# Minibinder design against a DUF7689 domain-containing protein

The target is a DUF7689 domain-containing protein from Chloroflexota.

Target sequence: MDSQRERYFPNLIRGQYQDTSSEDPFYNCIAWSVGDESRWWQPSGRAEHYWPPGFPIDDYSVNTLVAVFQQFGFELCETADLDQGYEKIAVYASPDRDYAHTARQLVDGRWASKMGEWEDIEHDTVDVLEGQTYGTAQTFLHRPTDGE

Starting binder sequence: MDIDVENLEEFIEVEFVDETYRVYFDEENNRFVVVNDDWIAYFELNDNGFRIVSPEFDSEFEYILLRRIARKVKRARSR

Predicted structure:
């Protein structure tokens, strides 16, 4: 596949993921995790980025991101397992617990990720995107599926 | 803001995906300067964490990289 991408994501191997195409520069993985496809969410303080009011700018800690997701109905859960009746997200972070990425679980238990300037992908397990770039999938959150 | 790092003391080196980034502290402007070859970036530390000052990046990967470096600097400075 793309050798540059495999350098930054060393667990990519053929057959464990598939490109789903269609990057969209108007929103990122965090926005998408809460169902917002119109804004780029990042606590950067920049005018083109959105961050919910009441949460600190310049703070990339997992604890703050969890609090943001909890405002949208998510609650911490213990595993990557598929929970019937729930939608689930995984938070990737460094050992210092600074987050870098979120992935959404698909109905079949696989995962979908929006990867910045690369194509979106679906991947079999959260491990596929672990490494120095995103860190590890340390934290999971779930909420009841919309309309329930 | 262009800065001449030849007159600054190197604070730490950070390795990330087979590259070495050198970090300097600019005491006059109270900012950290990160250098790898021709690539240069700036950040400040604050109570909430860190603020990326410049340059403005088009790449999420560059933001992630700089955040990793800034966290390591913050840990090192607090010792």
């Amino acid at each position: 596949m793309d050798s540059q991408r495999e350098r930054y994501f060393p667990n990519l191997i053929r057959g464990q993921y598939q490109d789903t195409s269609s990057e969209d520069p108007f929103y990122n993985c965090i926005a998408w995790s809460v169902g917002d496809e119109s804004r780029w969410w990042q606590p950067s303080g920049r005018a083109e980025h959105y961050w919910p009011p009441g949460f600190p700018i310049d703070d990339y800690s997992v604890n703050t991101l969890v609090a943001v997701f909890q405002q949208f109905g998510f609650e911490l859960c213990e595993t990557a397992d598929l929970d019937q009746g729930y939608e689930k997200i995984a938070v990737y972070a460094s050992p210092d617990r600074d987050y870098a990425h979120t992935a959404r679980q698909l109905v079949d238990g696989r995962w979908a990720s929006k990867m910045g300037e690369w194509e979106d992908i679906e991947h079999d397990t959260v491990d596929v995107l672990e490494g120095q770039t995103y860190g590890t999938a340390q934290t999971f959150l779930h909420r009841p599926t919309d309309g329930e | 803001m262009d800065i001449d790092v030849e007159n600054l003391e190197e604070f730490i080196e950070v390795e990330f995906v087979d590259e070495t980034y050198r970090v300097y502290f600019d005491e006059e402007n109270n900012r950290f300067v990160v250098v790898n070859d021709d690539w240069i970036a700036y950040f400040e530390l604050n109570d909430n964490g860190f603020r990326i000052v410049s340059p403005e990046f088009d790449s999420e990967f560059e933001y992630i990289l700089l955040r990793r470096i800034a966290r390591k600097v913050k840990r090192a400075r607090s010792r």

All structures and binding effects described here are predicted by computation, not measured.

## 1. R51L

The binder edit R51L is predicted to destabilize the complex, so the starting design remains the parent for the next variant. On binder strand 5, R51 lies against target D58 and forms a salt bridge with it. Leucine cannot pair with that charge and leaves the interface. Binder N46 and N48 also lose their hold on target I57 and D58, suggesting that the arginine steadies the whole patch.

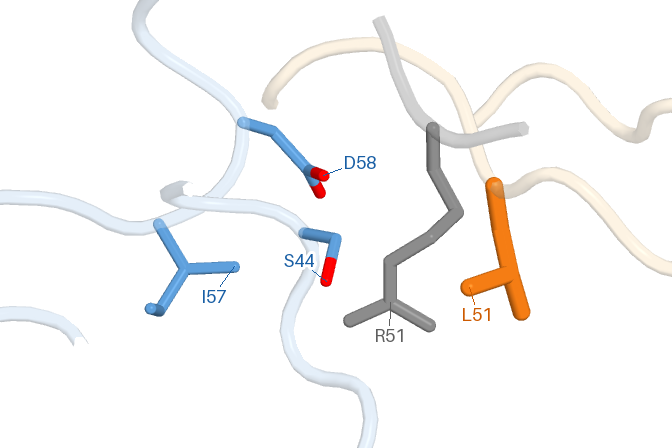
R51L, with the old side chain in gray, the new one in orange and target S44, I57 and D58 in blue. The close-ups each come from a single predicted structure, whose polar contacts are dashed; only those that persist from model to model count as bonds in the text.

## 2. F16E/R75H

According to the model, F16E/R75H likely diminishes binding, and both edits are dropped. On binder strand 1, F16 covers target Q132 and T133, while R75 on the binder helix pairs with target D96. Neither replacement keeps a lasting contact, and binder V17 loses its backbone hydrogen bond to target Q132. Either edit could be responsible.

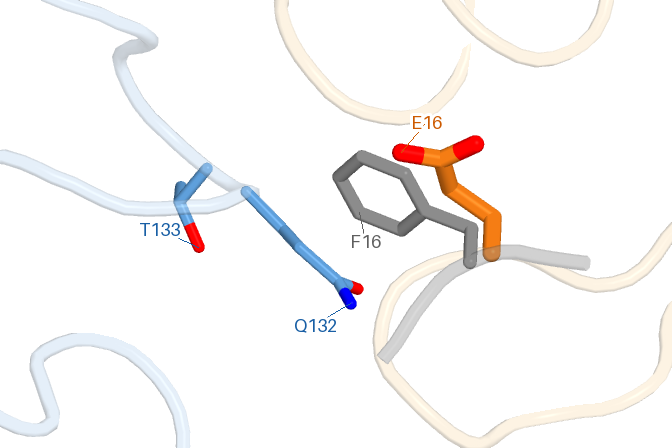
F16E beside target Q132 and T133.

## 3. E19K

The bottom line on E19K is that predicted binding is unaffected, and the parent stays. Reversing this charge on binder strand 2 removes a salt bridge to target R7, and binder V17 lets go of R7 too. These contacts therefore seem to contribute little.

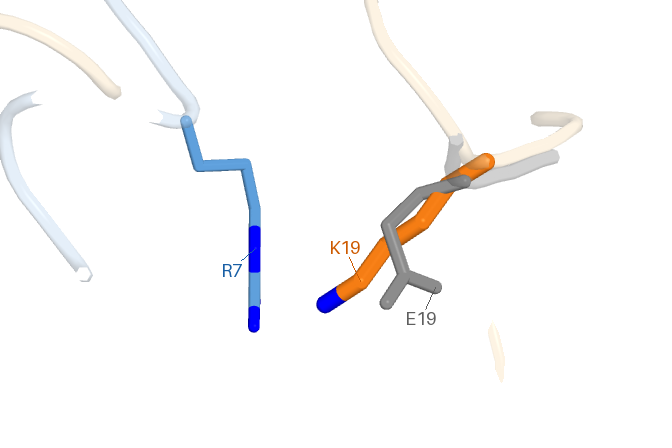
E19K beside target R7.

## 4. N46Y

Versus the parent, N46Y is predicted to bind worse and is discarded. The binder's loop asparagine hydrogen-bonds to target D58, whereas tyrosine finds no stable partner. Binder N48 loses target I57 and D58, and binder F50 leaves target Y60. The short amide probably fits this spot better than a bulky ring.

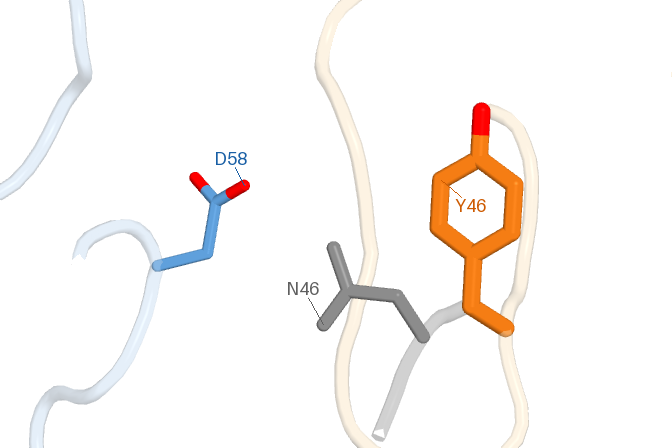
N46Y beside target D58.

## 5. R68S/R75S

The R68S/R75S variant is a weaker predicted binder than the parent and is not kept. On the binder helix, R68 rests against target S94 and hydrogen-bonds to the backbone of target T133, while R75 pairs with target D96. Serine appears too short to reach any of them. The salt bridge from binder R51 to target D58 also goes, and the cost cannot be assigned to one edit.

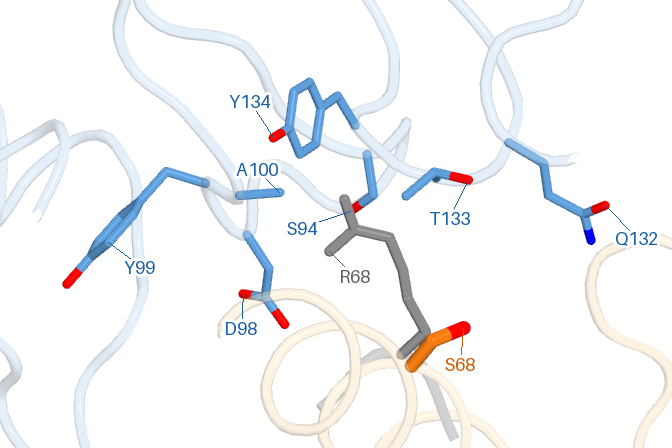
R68S among target residues including S94, Q132, T133 and Y134.

## 6. E56S/E60M

The computed outcome of E56S/E60M is a less stable complex, so the parent stands. Serine in the binder loop gives up the salt bridge to target R46, though it also removes a negative charge near target E48. On the helix, methionine still meets target W40 but loses target G116, including the hydrogen bond to its backbone. Either loss of a polar contact may explain the result.

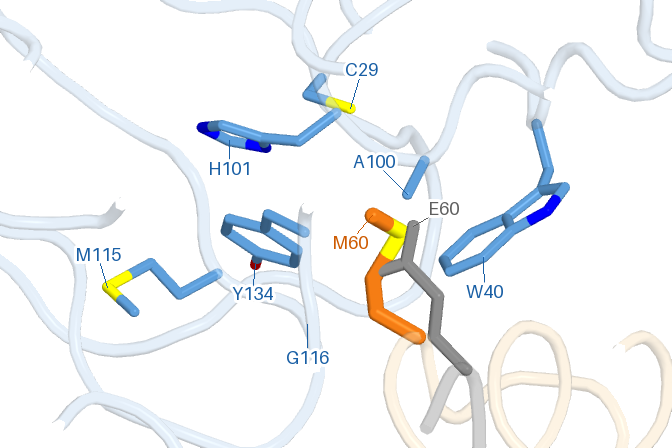
E60M among target residues including W40, G116 and Y134.

## 7. S59K

From what the model says, S59K likely has no real effect on binding, and it is not adopted. The binder's loop serine hydrogen-bonds to target E117. Lysine lies against that glutamate without forming a salt bridge, while binder E56 and Y63 lose interactions with target R46. Placing opposite charges close together does not guarantee a gain.

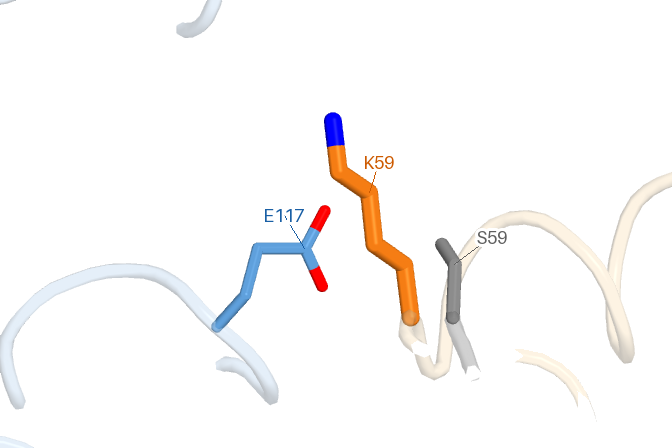
S59K beside target E117.

## 8. E60Y

For E60Y, the bottom line is poorer predicted binding, and the glutamate stays. Tyrosine on the binder helix still contacts target W40 and G116, and its backbone gains a hydrogen bond to target E117. The bond to the target G116 backbone is lost, however, as it is with methionine. Filling this site with a larger, neutral side chain seems not to replace glutamate's polar interactions.

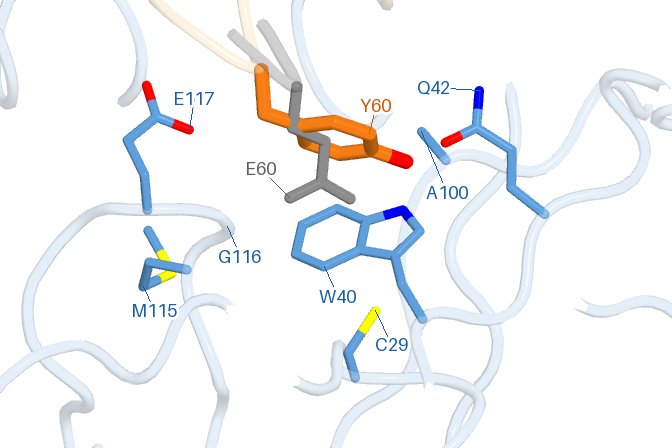
E60Y among target residues including W40, G116 and E117.

## 9. F16E/N48L

Compared with the parent, F16E/N48L is expected to bind worse and is set aside. Glutamate only grazes target Q132, where the binder's ring covers both Q132 and T133. In the binder loop, leucine cannot make asparagine's hydrogen bond to the target I57 backbone and only brushes target P56, I57 and D58. F16E again appears in a poorer variant, but its own share remains unknown.

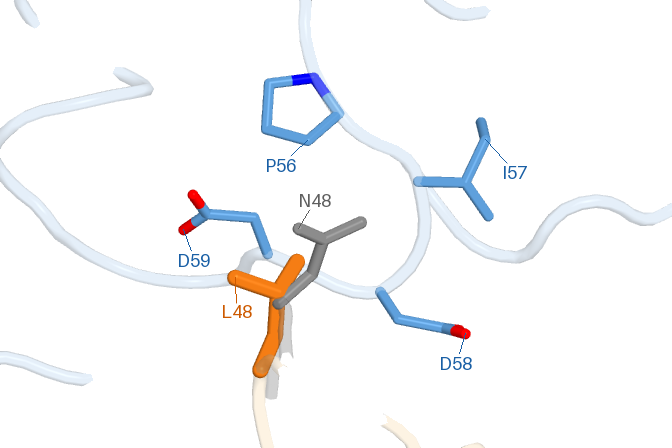
N48L beside target P56, I57, D58 and D59.

## 10. I64Y/R67K

Set against the parent, I64Y/R67K is a far weaker predicted binder and is rejected. In the parent's helix, I64 nestles against target A100 and Y134, and R67 lies along target Y60. The model cannot place the variant reliably on the target, so its contacts are unknown. Tyrosine may overfill the isoleucine's hydrophobic site, although R67K could also contribute.

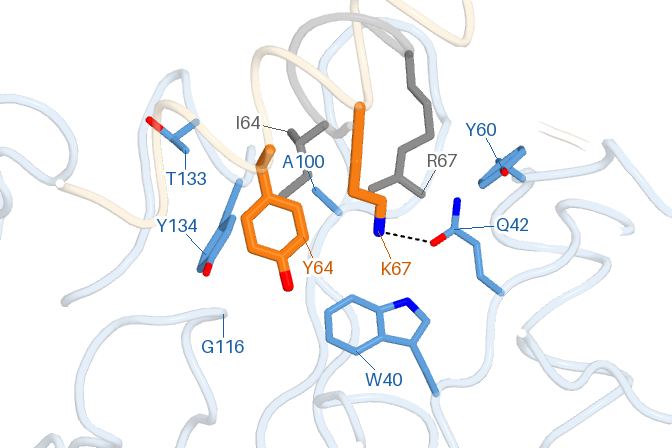
I64Y/R67K with target residues including Y60, A100 and Y134.

## 11. F61Y/R68Q

F61Y/R68Q leaves the predicted stability of the complex about unchanged, and the parent is retained. On the binder helix, tyrosine preserves phenylalanine's contacts with target Y8 and T133, while glutamine hardly reaches target S94 and T133. Binder V17 gains contact with target Q132, and the binder S54 backbone bonds to target R46. Either R68 is not essential or other changes offset its loss.

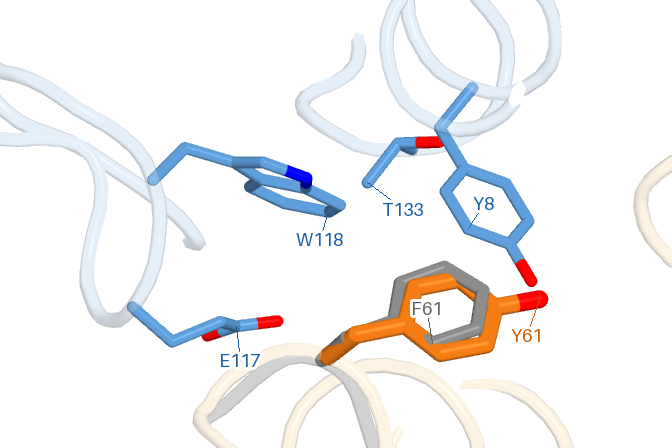
F61Y beside target Y8, E117, W118 and T133.

## 12. F50I

The model indicates that F50I likely enhances binding, and this variant becomes the parent. On binder strand 5, F50 shares a backbone hydrogen bond with target D58 and leans on target Y60. Isoleucine only skims both, so the local contacts do not explain the gain.

A shift elsewhere may matter. The binder V53 backbone now bonds to target R46, binder E56 moves from target R46 to E48, and binder V17 trades its hydrogen bond with target Q132 for packing.

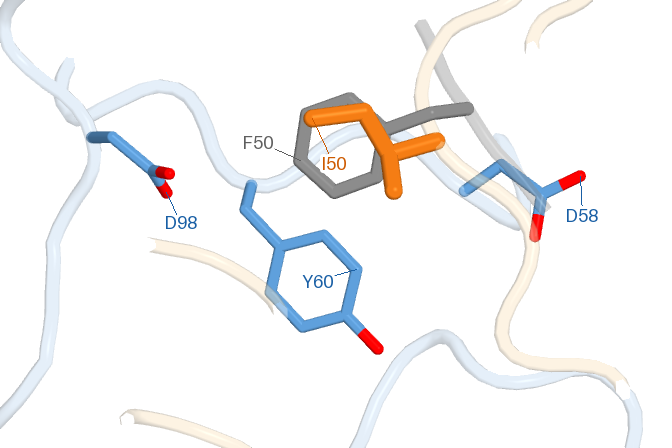
F50I beside target D58, Y60 and D98.

## 13. G49R

G49R comes out with predicted binding essentially unaffected and is not carried forward. The binder's loop glycine makes only glancing contact with target D58. Arginine brushes target P56 through D59 but forms no salt bridge with either aspartate, which may be why its charge adds nothing.

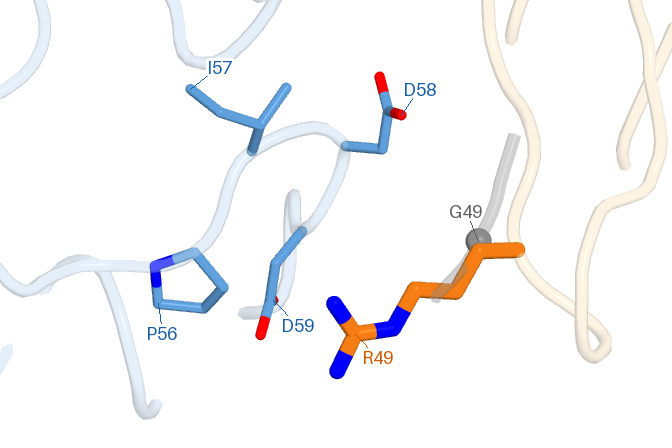
G49R beside target P56, I57, D58 and D59.

## 14. R75N

Versus the parent, R75N is predicted to bind better, and it joins F50I in the new parent. The binder helix gives up its salt bridge to target D96, which asparagine scarcely reaches. Meanwhile, the backbone hydrogen bond to target R46 passes from binder V53 to S54. These contacts offer no clear reason for the gain. The salt bridge does look dispensable, which casts suspicion on F16E and R68S in variants 2 and 5, although histidine and serine at position 75 are not tested alone.

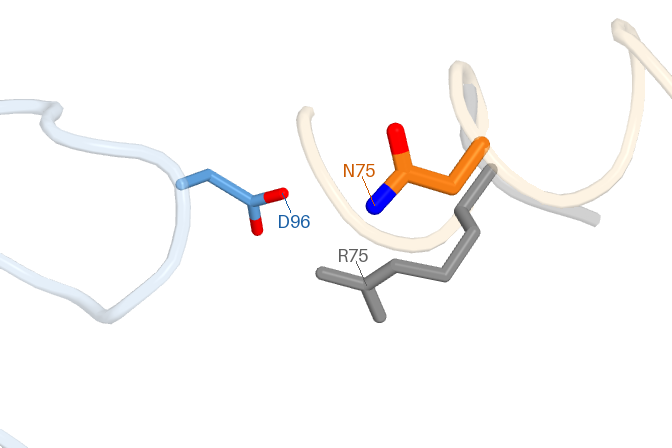
R75N beside target D96.

## 15. F61V

The F61V variant is a weaker binder than the parent in the model, so phenylalanine stays. Both side chains reach target Y8, W118 and T133 from the binder helix, but with valine, binder S59 loses its packing against target E117 and binder E60 loses a hydrogen bond to target N28. Given that tyrosine is tolerated in variant 11, an aromatic ring probably fills this site better and supports its neighbors.

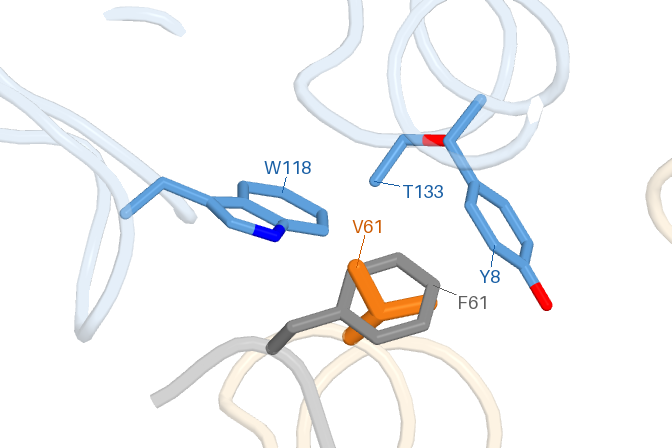
F61V beside target Y8, W118 and T133.

## 16. E56T

The predicted outcome of E56T is a destabilized complex, and the edit is dropped. In the parent's loop, E56 sits against target E48 despite their like charges. Threonine removes that pairing and only grazes target R46, while binder S59 and E60 again lose contacts with target E117 and N28, respectively. Glutamate may help position the loop, or its attraction to nearby target R46 may outweigh the repulsion.

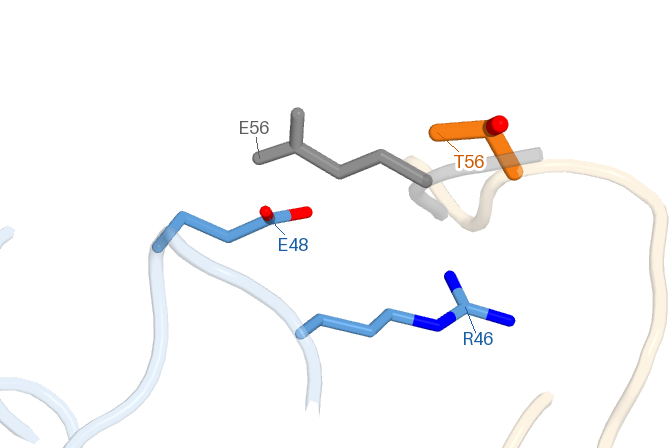
E56T beside target R46 and E48.

## 17. D58N/R67V

By the model's account, D58N/R67V likely enhances binding, and both edits are kept. The binder's own D58, in a loop, has no lasting target partner, whereas asparagine hydrogen-bonds to target Q42. On the helix, valine gives up arginine's hydrogen bond to the target Y99 backbone but keeps target Y60 and adds contact with target D98.

Binder N46 and N48 also settle against target D58, binder I50 meets target Y60, and binder E56 leaves target E48. The fit appears closer overall, but neither edit can be credited alone.

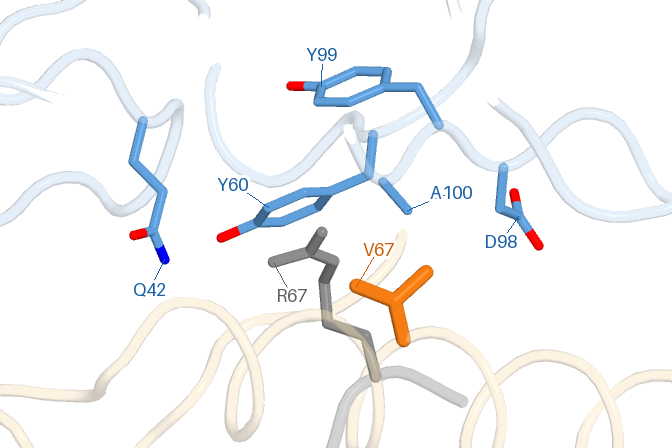
R67V among target Q42, Y60, D98, Y99 and A100.

## Final design

The best design overall is F50I/D58N/R67V/R75N. It is predicted to bind far better than the starting design, and its interface is modelled with confidence.

Final binder sequence: MDIDVENLEEFIEVEFVDETYRVYFDEENNRFVVVNDDWIAYFELNDNGIRIVSPEFNSEFEYILLVRIARKVKNARSR

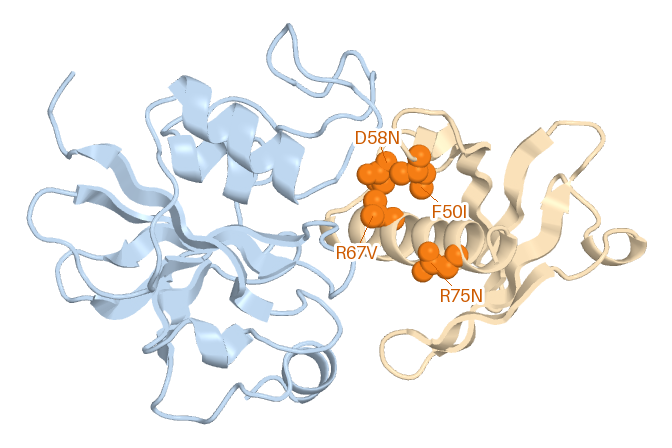
The whole final complex, with the target in pale blue, the binder in pale orange and the F50I/D58N/R67V/R75N side chains as orange spheres.

## What this target wants from a binder

The predictions favor a binder helix with well-fitted hydrophobic side chains: an aromatic ring at 61 against target Y8 and T133, isoleucine at 64 against target A100 and Y134, and valine at 67 against target Y60 and D98. That valine is supported only together with binder N58, which bonds to target Q42. Glutamate is preferred at binder 60, beside target W40 and G116, and at binder 56, beside target R46.

Around target D58, the favored binder has a short amide at 46, arginine at 51 and isoleucine rather than phenylalanine at 50. Asparagine is preferred to arginine at binder 75. Binder N48, which bonds to target I57, and binder F16 and R68, near target Q132, also look worth keeping, though the evidence comes only from paired edits and R68Q is tolerated alongside F61Y.

The predictions argue against tyrosine at binder 46 or 60, leucine at 51, threonine at 56, valine at 61 and, most strongly, I64Y/R67K. Charge pairing alone is a poor guide: the salt bridges from binder 19 and 75 appear expendable, and positive side chains at binder 49 or 59 bring no predicted gain.